The starting design is an antibody Fv modelled against cofilin, an actin-binding protein. Its heavy chain sits on an acidic helix, while its light chain reaches a neighboring loop and short helix.

The cofilin target: MEYVLLSRSGVAVADASLGAFNDLKLGKKYKFIIFKLNDSKTEIVVEETSTEQDYDAFLEKLPENDCKYAIYDFEYEIGNGEGKRSKIVFFTWSPDTAPIRAKMVYASSKDALRKALNGISTDIQGTDFSEVAYESVLETVSRGAGSH

The starting Fv: VH: QVQLTESGPGLVAPSQSLSITCTVSGFSLSSASIHWVRQPPGKGLEWLVVIRHSGSPAYNSALKSRLSISKDNSKSQVFLKMNSLQTDDTAMYYCARGLSLNYWGQGTTLTVSS VL: DIELTQSPATLSVTPGDSVSLSCRASQSVKSSLHWYQQKSHESPRLLIKYASSLESGIPSRFSGSGSGTDFTLSINSVETEDFGMYFCQQAFSPPFTFGGGTKLEIK

Backbone model:
């Protein structure tokens, strides 16, 4: 099967990963997507897609001792009663207790995925659950460009 | 509506095994972790075990040799087993959902007595 | 295992007083610290998650602060319904241990 061209780190982005992202971004089919490197660390693949609206369901997918990438369609309210906005948030999940080699490969492979995914407004790196908790992400997306 | 309900035998003799079930509704076990926590009469909370959405467990270090946990996502049930029960295992046993334990069952009492 | 030490063990107050409860971890848990209330004959109830985030449905008189090893739960103007036990729990790494609890009782 043909893969997207390899990144500088030698990691490809699978066609299914791009397809899932477009389904989330354009089709609003998913609330979030979890990505991982395959076992050989040569390709970024979809681990899971979900329509679960509860943000805690997303956090449950982040392991305390391994790395992931994720996309979340983050919906929030602007000021009191000004209406809702949504931002597509890209997560690099790299917890302190993950294997050092995994942290290095995920760090070096981030750009391959990030550049392939158009329309992301906010990048968040998480090393523990408090950094990716709802209120932490809300603060970040509310300060970003295009937010109020 | 999220609900968790524990069910168990109530009374068990020493040296026997405990088997308790947590039945959940209002969410999928494929999207949440379930924890077991116990509370001896008049004492504090003791964390026992988690089963993650993936099925991967983590156990209380002191009790690991006596505990096992499993689940059936299709039945919305989580199963806790504890072997070699002693009288100091007498407690209220709770199941609770999530990384922050935002939903708890009402608990089931286990009494270990001859 | 990460040990959590709660102090004081018992706190006697009059309704209307403002109080602070302490939880100290034996090593850093960053902000992965939760607070629970347990009233007599009830299951625990989540109050504060991730050190400072108020759980939905919890009165605003409850607040949490701290990071690393030292954490505080504050109750502004204690109400009669607030008496009971309060536990902290670290959610940083398994085993996800609880503190020994603080009993909040009427003076």
């Amino acid at each position: 099967m043909e893969y997207v061209l390899l990144s500088r780190s030698g990691v490809a982005v699978a066609d299914a990963s791009l397809g899932a992202f477009n389904d989330l971004k354009l089709g609003k089919k998913y609330k979030f997507i979890i990505f991982k490197l395959n076992d050989s660390k040569t390709e970024i693949v979809v681990e899971e897609t979900s329509t679960e609206q509860d943000y805690d369901a997303f956090l449950e997918k982040l392991p305390e001792n391994d790395c992931k990438y994720a996309i979340y369609d983050f919906e929030y309210e602007i000021g009191n009663g000004e209406g809702k906005r949504s931002k597509i948030v890209f997560f690099t999940w790299s917890p302190d207790t993950a294997p050092i080699r995994a942290k290095m490969v995920y760090a070096s492979s981030k750009d391959a995925l990030r550049k392939a995914l158009n329309g992301i407004s906010t990048d968040i790196q998480g090393t523990d659950f408090s950094e990716v908790a709802y209120e932490s992400v809300l603060e970040t997306v509310s300060r970003g460009a295009g937010s109020h | 509506q999220v609900q968790l309900t524990e069910s168990g035998p109530g009374l068990v003799a020493p040296s026997q095994s405990l088997s308790i079930t947590c039945t959940v509704s209002g969410f999928s076990l494929s999207s949440a972790s379930i924890h077991w926590v116990r509370q001896p009469p008049g004492k504090g909370l003791e964390w026992l075990v988690v089963i993650r959405h993936s099925g991967s467990p983590a156990y209380n270090s002191a009790l690991k040799s006596r505990l096992s946990i499993s689940k059936d996502n299709s039945k919305s049930q989580v199963f806790l087993k504890m072997n070699s029960l002693q009288t100091d295992d007498t407690a209220m046993y709770y199941c609770a959902r999530g990384l922050s334990l935002n939903y708890w069952g009402q608990g089931t009492t286990l009494t270990v007595s001859s | 295992d990460i040990e959590l030490t709660q102090s004081p063990a018992t706190l006697s107050v009059t309704p209307g007083d403002s109080v602070s409860l302490s939880c100290r971890a034996s090593q850093s848990v960053k902000s992965s610290l939760h607070w629970y209330q347990q009233k007599s004959h009830e299951s625990p109830r989540l109050l504060i998650k991730y050190a400072s985030s108020l759980e939905s449905g919890i009165p605003s008189r409850f607040s949490g602060s701290g990071s690393g090893t030292d954490f505080t739960l504050s109750i502004n103007s204690v109400e009669t319904e607030d008496f009971g036990m309060y536990f902290c729990q670290q959610a940083f790494s398994p085993p996800f241990t609880f503190g020994g609890g603080t009993k909040l009782e009427i003076k």

Numbering runs sequentially along each chain, not by an antibody scheme. All structures and binding effects here are computed, not measured.

Heavy-chain Ser33, His53 and Leu99 converge on cofilin's Glu60, flanked by salt bridges from heavy-chain Arg52 and Arg97 to its Glu64 and Asp54. Each candidate is compared with the parent sequence, the best design so far.

Q: Light-chain Tyr50 packs against cofilin's Phe129, Ser130 and Ala133, and light-chain Phe92 grazes its Asp128. With glutamate in place of Tyr50 and valine in place of Phe92, which way would binding move?

A: Sharply downward, the prediction says. No reliable pose emerges. Trading a packed ring for a negative charge probably suits this acidic surface poorly, though valine may contribute.

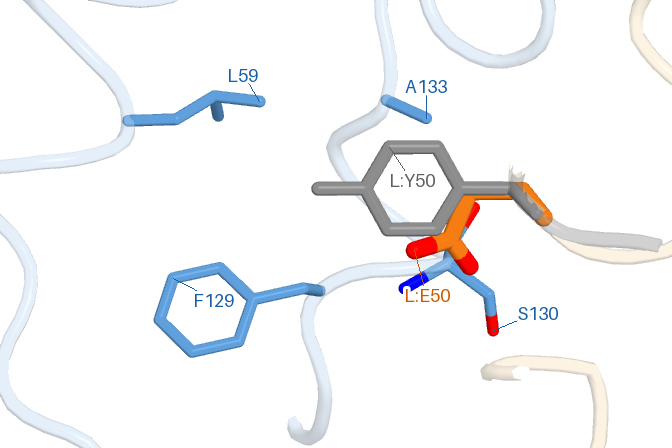
Glutamate in place of light-chain Tyr50, overlaid on the parent pose near cofilin's Phe129, Ser130 and Ala133, with the old side chain gray, the new orange and the target blue. The close-ups each come from a single predicted structure, whose polar contacts are dashed; some don't hold up in repeat predictions, and the text doesn't count them.

Q: Heavy-chain Arg52 pairs with cofilin's Glu64, and light-chain Lys30 with its Asp96 and Asp128. Are glycine in place of Arg52 and phenylalanine in place of Lys30 deleterious?

A: Yes, predicted binding is far worse, with no convincing pose. Neither replacement can form a salt bridge, and losing both positive charges together may be too much.

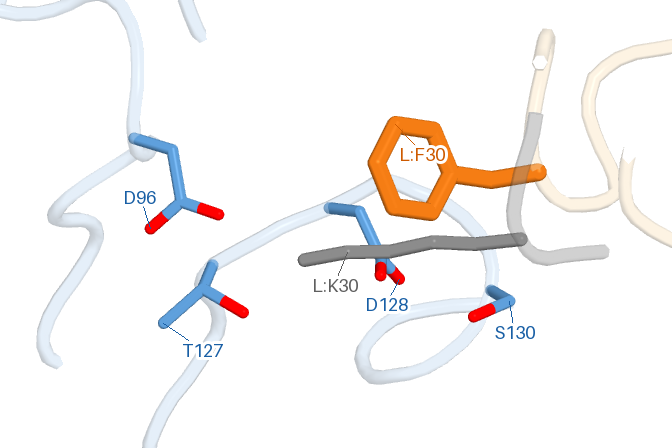
Phenylalanine in place of light-chain Lys30, with cofilin's Asp96, Thr127 and Asp128.

Q: Heavy-chain Ser31 brushes cofilin's Glu52, Ala57, Glu60 and Lys61. What do arginine in place of Ser31 and leucine in place of heavy-chain Arg52, Glu64's partner, do to affinity?

A: Predicted affinity falls steeply. Leucine cannot pair with Glu64 and arginine may fit awkwardly, but without a dependable pose the cause stays uncertain.

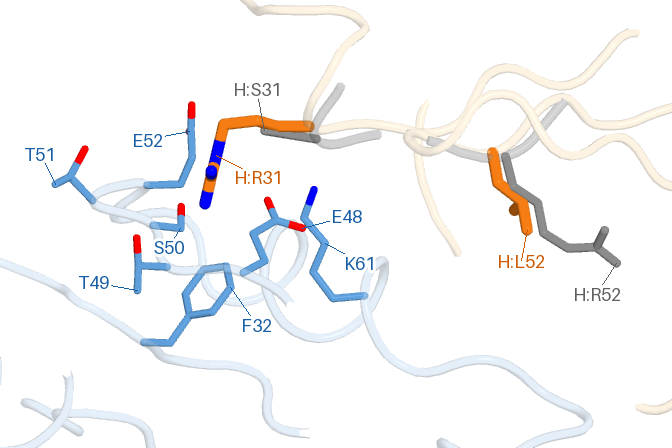
Arginine in place of heavy-chain Ser31 and leucine in place of Arg52, overlaid on the parent pose near cofilin's Glu48, Glu52 and Lys61.

Q: Heavy-chain His53 hydrogen-bonds to cofilin's Glu60 backbone and leans on its Lys61; heavy-chain Gly98 skims Glu60. How does a candidate with glutamine in place of His53 and leucine in place of Gly98 compare?

A: It probably underperforms the parent sequence badly. Glutamine bonds to Glu60 and leucine packs on cofilin's Asp56, Ala57 and Glu60, but the pose shifts. Although new hydrogen bonds form, heavy-chain Leu99 leaves the target's Leu59 and Phe129, suggesting that added bulk displaces valuable hydrophobic packing.

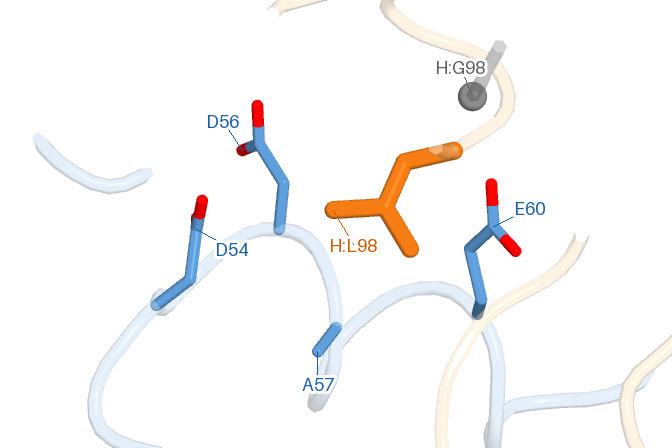
Leucine in place of heavy-chain Gly98, with cofilin's Asp56, Ala57 and Glu60.

Q: Heavy-chain Ser33 hydrogen-bonds to cofilin's Glu60 through backbone and side chain, while heavy-chain Ser31 makes only glancing contact. Do alanine in place of Ser31 and threonine in place of Ser33 damage binding?

A: They do; predicted binding suffers greatly. Both positions keep their contacts, but hydrogen bonds vanish elsewhere: heavy-chain Ser30 to cofilin's Lys61, heavy-chain Leu99 to its Glu60, and light-chain Lys30 to its Thr127. Threonine's extra methyl may disturb a tight fit.

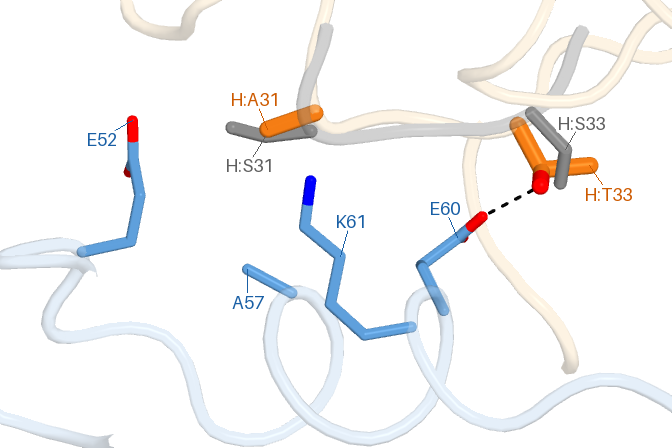
Alanine and threonine in place of heavy-chain Ser31 and Ser33, with cofilin's Glu52, Glu60 and Lys61.

Q: How would isoleucine in place of the lightly touching heavy-chain Ser31, and tyrosine in place of the Glu60-bonded heavy-chain Ser33, change engagement with cofilin?

A: Modelled engagement weakens drastically, leaving no credible pose. A ring probably cannot fit where serine meets Glu60, though isoleucine's share is unknown.

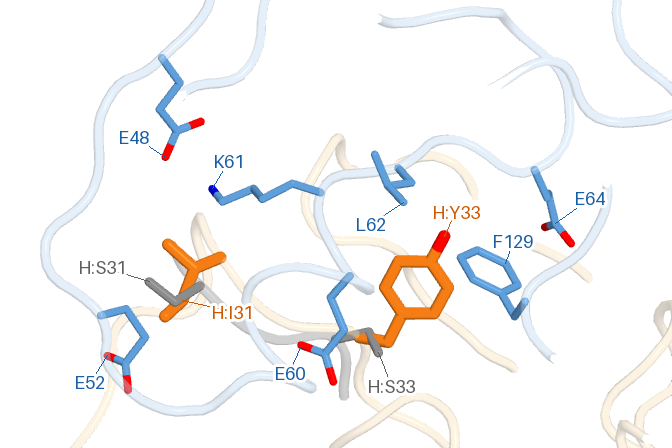
Isoleucine and tyrosine in place of heavy-chain Ser31 and Ser33, with cofilin's Glu60, Lys61 and Glu64.

Q: Light-chain Ser32 grazes cofilin's Asp128, Phe129 and Ser130, and light-chain Pro94 rests on its Glu64. With asparagine in place of Ser32 and serine in place of Pro94, where would binding go?

A: Strongly upward, by prediction, and this becomes the parent sequence. Asparagine hydrogen-bonds to Asp128 and the Ser130 backbone, and both it and light-chain Phe92 pack on Asp128. Ser94 only skims Glu64. The amide's longer reach is a plausible explanation, although the mutations arrive together.

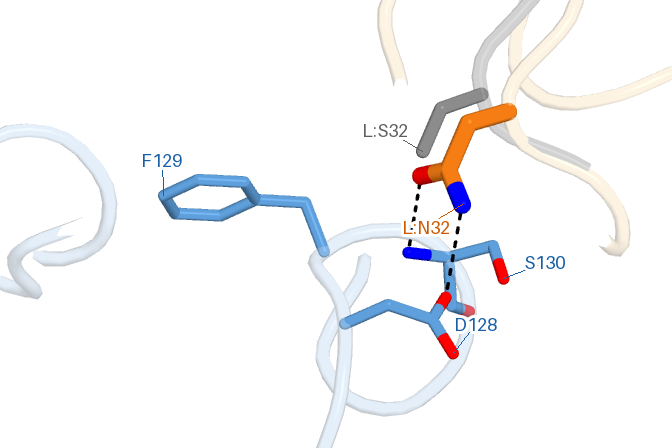
Asparagine in place of light-chain Ser32, with cofilin's Asp128, Phe129 and Ser130.

Q: Heavy-chain Gly98 brushes cofilin's Glu60, and light-chain Lys49, in the framework, has no steady contact. Are serine in place of Gly98 and tyrosine in place of Lys49 harmful?

A: Yes, severely so in the model. Tyrosine packs against and hydrogen-bonds to cofilin's Glu135, but heavy-chain Leu99 loses its packing on the target's Leu59 and Glu60. As with leucine earlier, a side chain at position 98 may unsettle its neighbor. The lost positive charge could also matter.

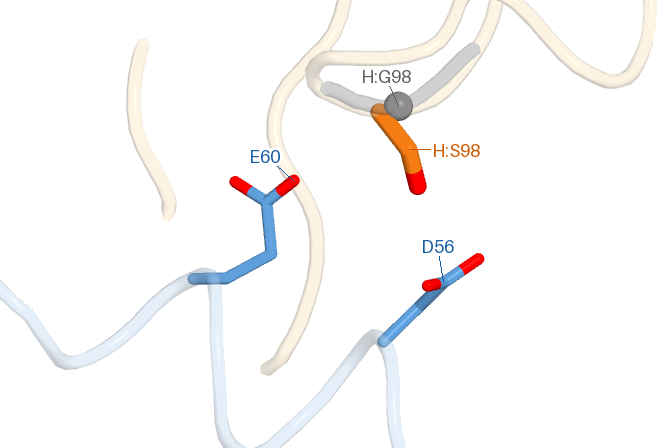
Serine in place of heavy-chain Gly98, with cofilin's Asp56 and Glu60.

Q: Light-chain Ser94 skims cofilin's Glu64, and light-chain Phe96 packs against it. What do alanine in place of Ser94 and leucine in place of Phe96 do to affinity?

A: Predicted affinity shows no discernible change, so the parent sequence stays. Neither replacement holds a steady contact, suggesting that this light-chain approach to Glu64 matters little.

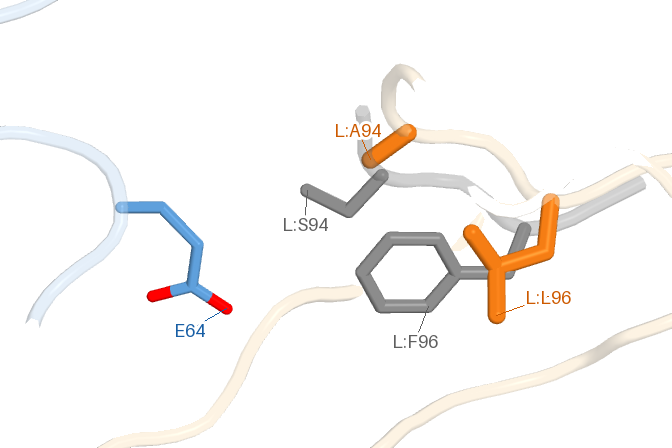
Alanine and leucine in place of light-chain Ser94 and Phe96, with cofilin's Glu64.

Q: Heavy-chain Ser31 touches cofilin faintly, while light-chain Asn32 bonds to its Asp128 and Ser130. How does a candidate with glycine in place of Ser31 and aspartate in place of Asn32 compare?

A: It probably falls far short of the parent sequence. Aspartate bonds to the backbone of cofilin's Phe129 and Ser130 but puts a negative charge beside Asp128. Repulsion is the likely problem, though glycine may also loosen its loop.

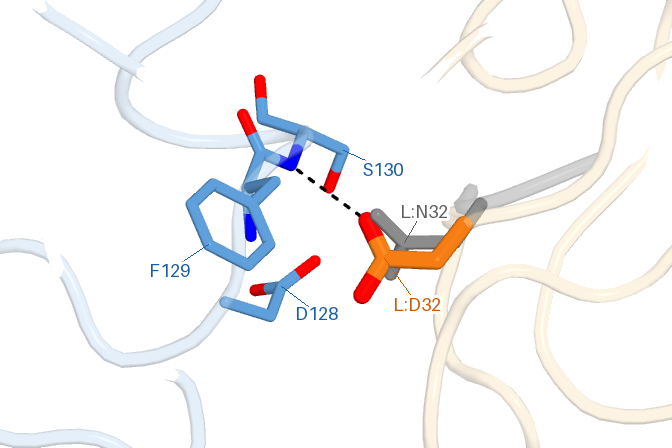
Aspartate in place of light-chain Asn32, with cofilin's Asp128, Phe129 and Ser130.

Q: Heavy-chain Ala32 just reaches cofilin's Glu60, and light-chain Ser31 just reaches its Ser130. Do tyrosine in place of Ala32 and lysine in place of Ser31 damage binding?

A: They don't; predicted binding improves, making this the parent sequence. Tyrosine lies across cofilin's Asp56, Ala57 and Glu60 and hydrogen-bonds to its Asp54, apparently filling unused space. Lysine still only brushes Ser130, but its charge may help near so many acids.

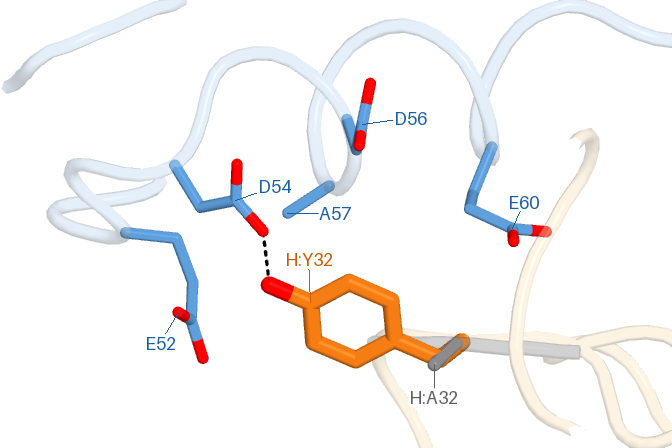
Tyrosine in place of heavy-chain Ala32, with cofilin's Asp54, Asp56, Ala57 and Glu60.

Q: Heavy-chain Ser30 bonds through its backbone to cofilin's Lys61, and light-chain Phe92 packs on its Asp128. How would threonine in place of Ser30 and tyrosine in place of Phe92 change engagement?

A: Modelled engagement is essentially unchanged, and neither mutation is kept. Threonine preserves the backbone bond, and tyrosine adds packing and a hydrogen bond with cofilin's Asp96. That bond may merely replace one to water.

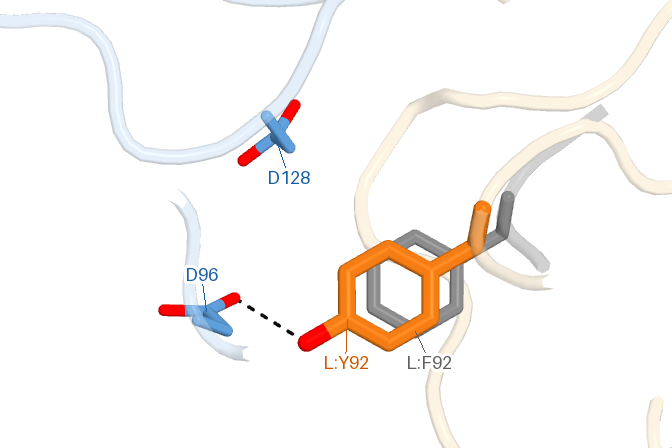
Tyrosine in place of light-chain Phe92, with cofilin's Asp96 and Asp128.

Q: Heavy-chain Ser30 holds cofilin's Lys61, and light-chain Phe96 now only grazes its Glu64. With asparagine in place of Ser30 and leucine in place of Phe96, which way would binding move?

A: Probably nowhere; the prediction is flat and the parent sequence stands. Leucine loses a marginal contact, while asparagine keeps the Lys61 bond, presumably because it comes from the backbone.

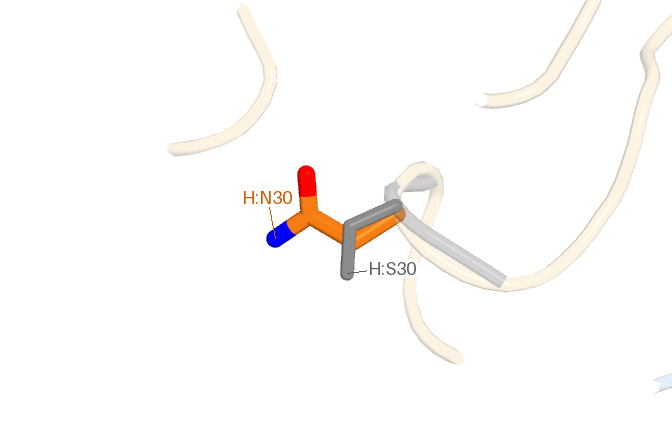
Asparagine in place of heavy-chain Ser30, with no cofilin residue near enough to draw.

Q: Heavy-chain Ser31 lies loosely by cofilin's Glu52, and heavy-chain Arg52 pairs with its Glu64. Are lysine in place of Ser31 and asparagine in place of Arg52 deleterious?

A: No, they are predicted to be neutral together, and are not carried forward. The Glu64 bridge goes, as does heavy-chain Ser30's bond to cofilin's Lys61. However, the new lysine pairs with Glu52, and light-chain Lys49 with the target's Asp56. These bridges may compensate, so Arg52 is replaceable in this setting.

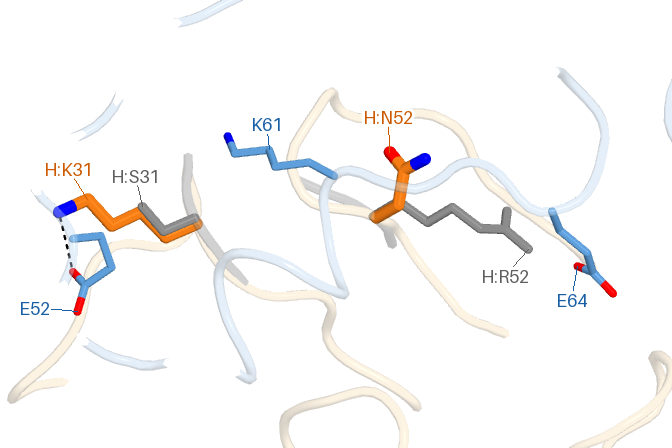
Lysine and asparagine in place of heavy-chain Ser31 and Arg52, with cofilin's Glu52, Lys61 and Glu64.

Q: Heavy-chain Tyr32 covers cofilin's Asp56, Ala57 and Glu60 and bonds to its Asp54; light-chain Phe92 rests on its Asp128. What does leucine in place of both do to affinity?

A: Predicted affinity holds about level, leaving the parent sequence in place. Leu32 still packs on Asp56 and Glu60, while Leu92 makes only faint contact. Neither ring, nor the bond to Asp54, appears essential.

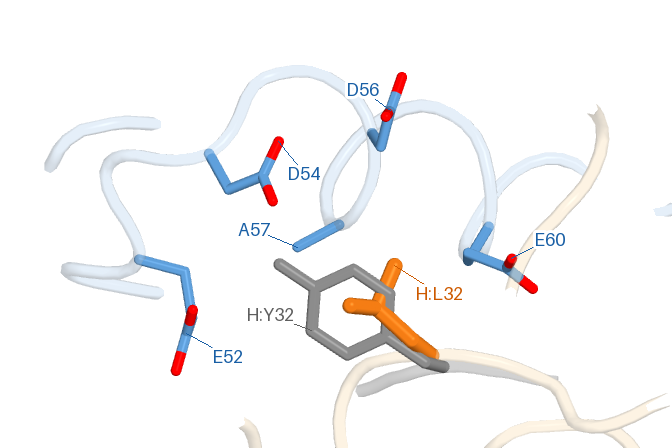
Leucine in place of heavy-chain Tyr32, with cofilin's Asp54, Asp56, Ala57 and Glu60.

Q: Heavy-chain Tyr32 lies along cofilin's acidic helix, and light-chain Tyr50 against its Phe129, Ser130 and Ala133. How does a candidate with valine in place of Tyr32 and alanine in place of Tyr50 compare?

A: It probably underperforms the parent sequence by a wide margin. Valine still packs on cofilin's Ala57 and Glu60, but alanine scarcely reaches Ala133. Since heavy-chain position 32 accepts leucine, the lost Tyr50 packing is the stronger suspect.

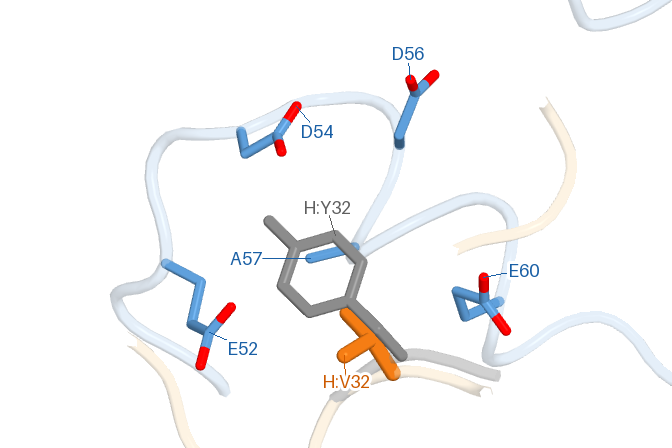
Valine in place of heavy-chain Tyr32, with cofilin's Asp56, Ala57 and Glu60.

The best design overall carries heavy-chain Tyr32 and light-chain Lys31, Asn32 and Ser94. It is predicted to bind far better than the start, with a confidently modelled interface.

The final Fv: VH: QVQLTESGPGLVAPSQSLSITCTVSGFSLSSYSIHWVRQPPGKGLEWLVVIRHSGSPAYNSALKSRLSISKDNSKSQVFLKMNSLQTDDTAMYYCARGLSLNYWGQGTTLTVSS VL: DIELTQSPATLSVTPGDSVSLSCRASQSVKKNLHWYQQKSHESPRLLIKYASSLESGIPSRFSGSGSGTDFTLSINSVETEDFGMYFCQQAFSSPFTFGGGTKLEIK

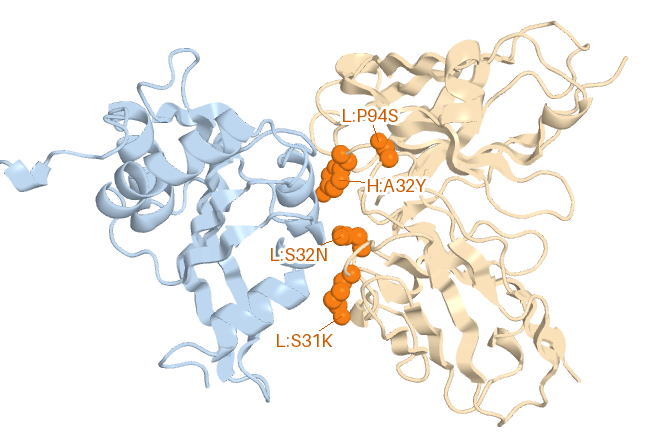
The final complex, with cofilin pale blue, the Fv pale orange and side chains that differ from the start as orange spheres.

Because mutations come in pairs, lessons about single positions are inferences. Around cofilin's Glu60, the predictions favor a close heavy-chain fit: small Ser33 and His53 for hydrogen bonds, Gly98 beside a well-packed Leu99, and tyrosine or leucine at position 32. On the light chain, they favor Tyr50's ring against the target's Phe129 and a neutral amide, Asn32, beside its Asp128.

They also favor positive partners for cofilin's acids, such as light-chain Lys30, heavy-chain Arg97, and heavy-chain Arg52 or a compensating bridge. Heavy-chain position 30 and light-chain positions 92, 94 and 96 tolerate some variation. They disfavor negative charge at light-chain positions 32 and 50, added bulk at heavy-chain positions 33 and 98, and new contacts gained at the expense of heavy-chain Leu99's packing.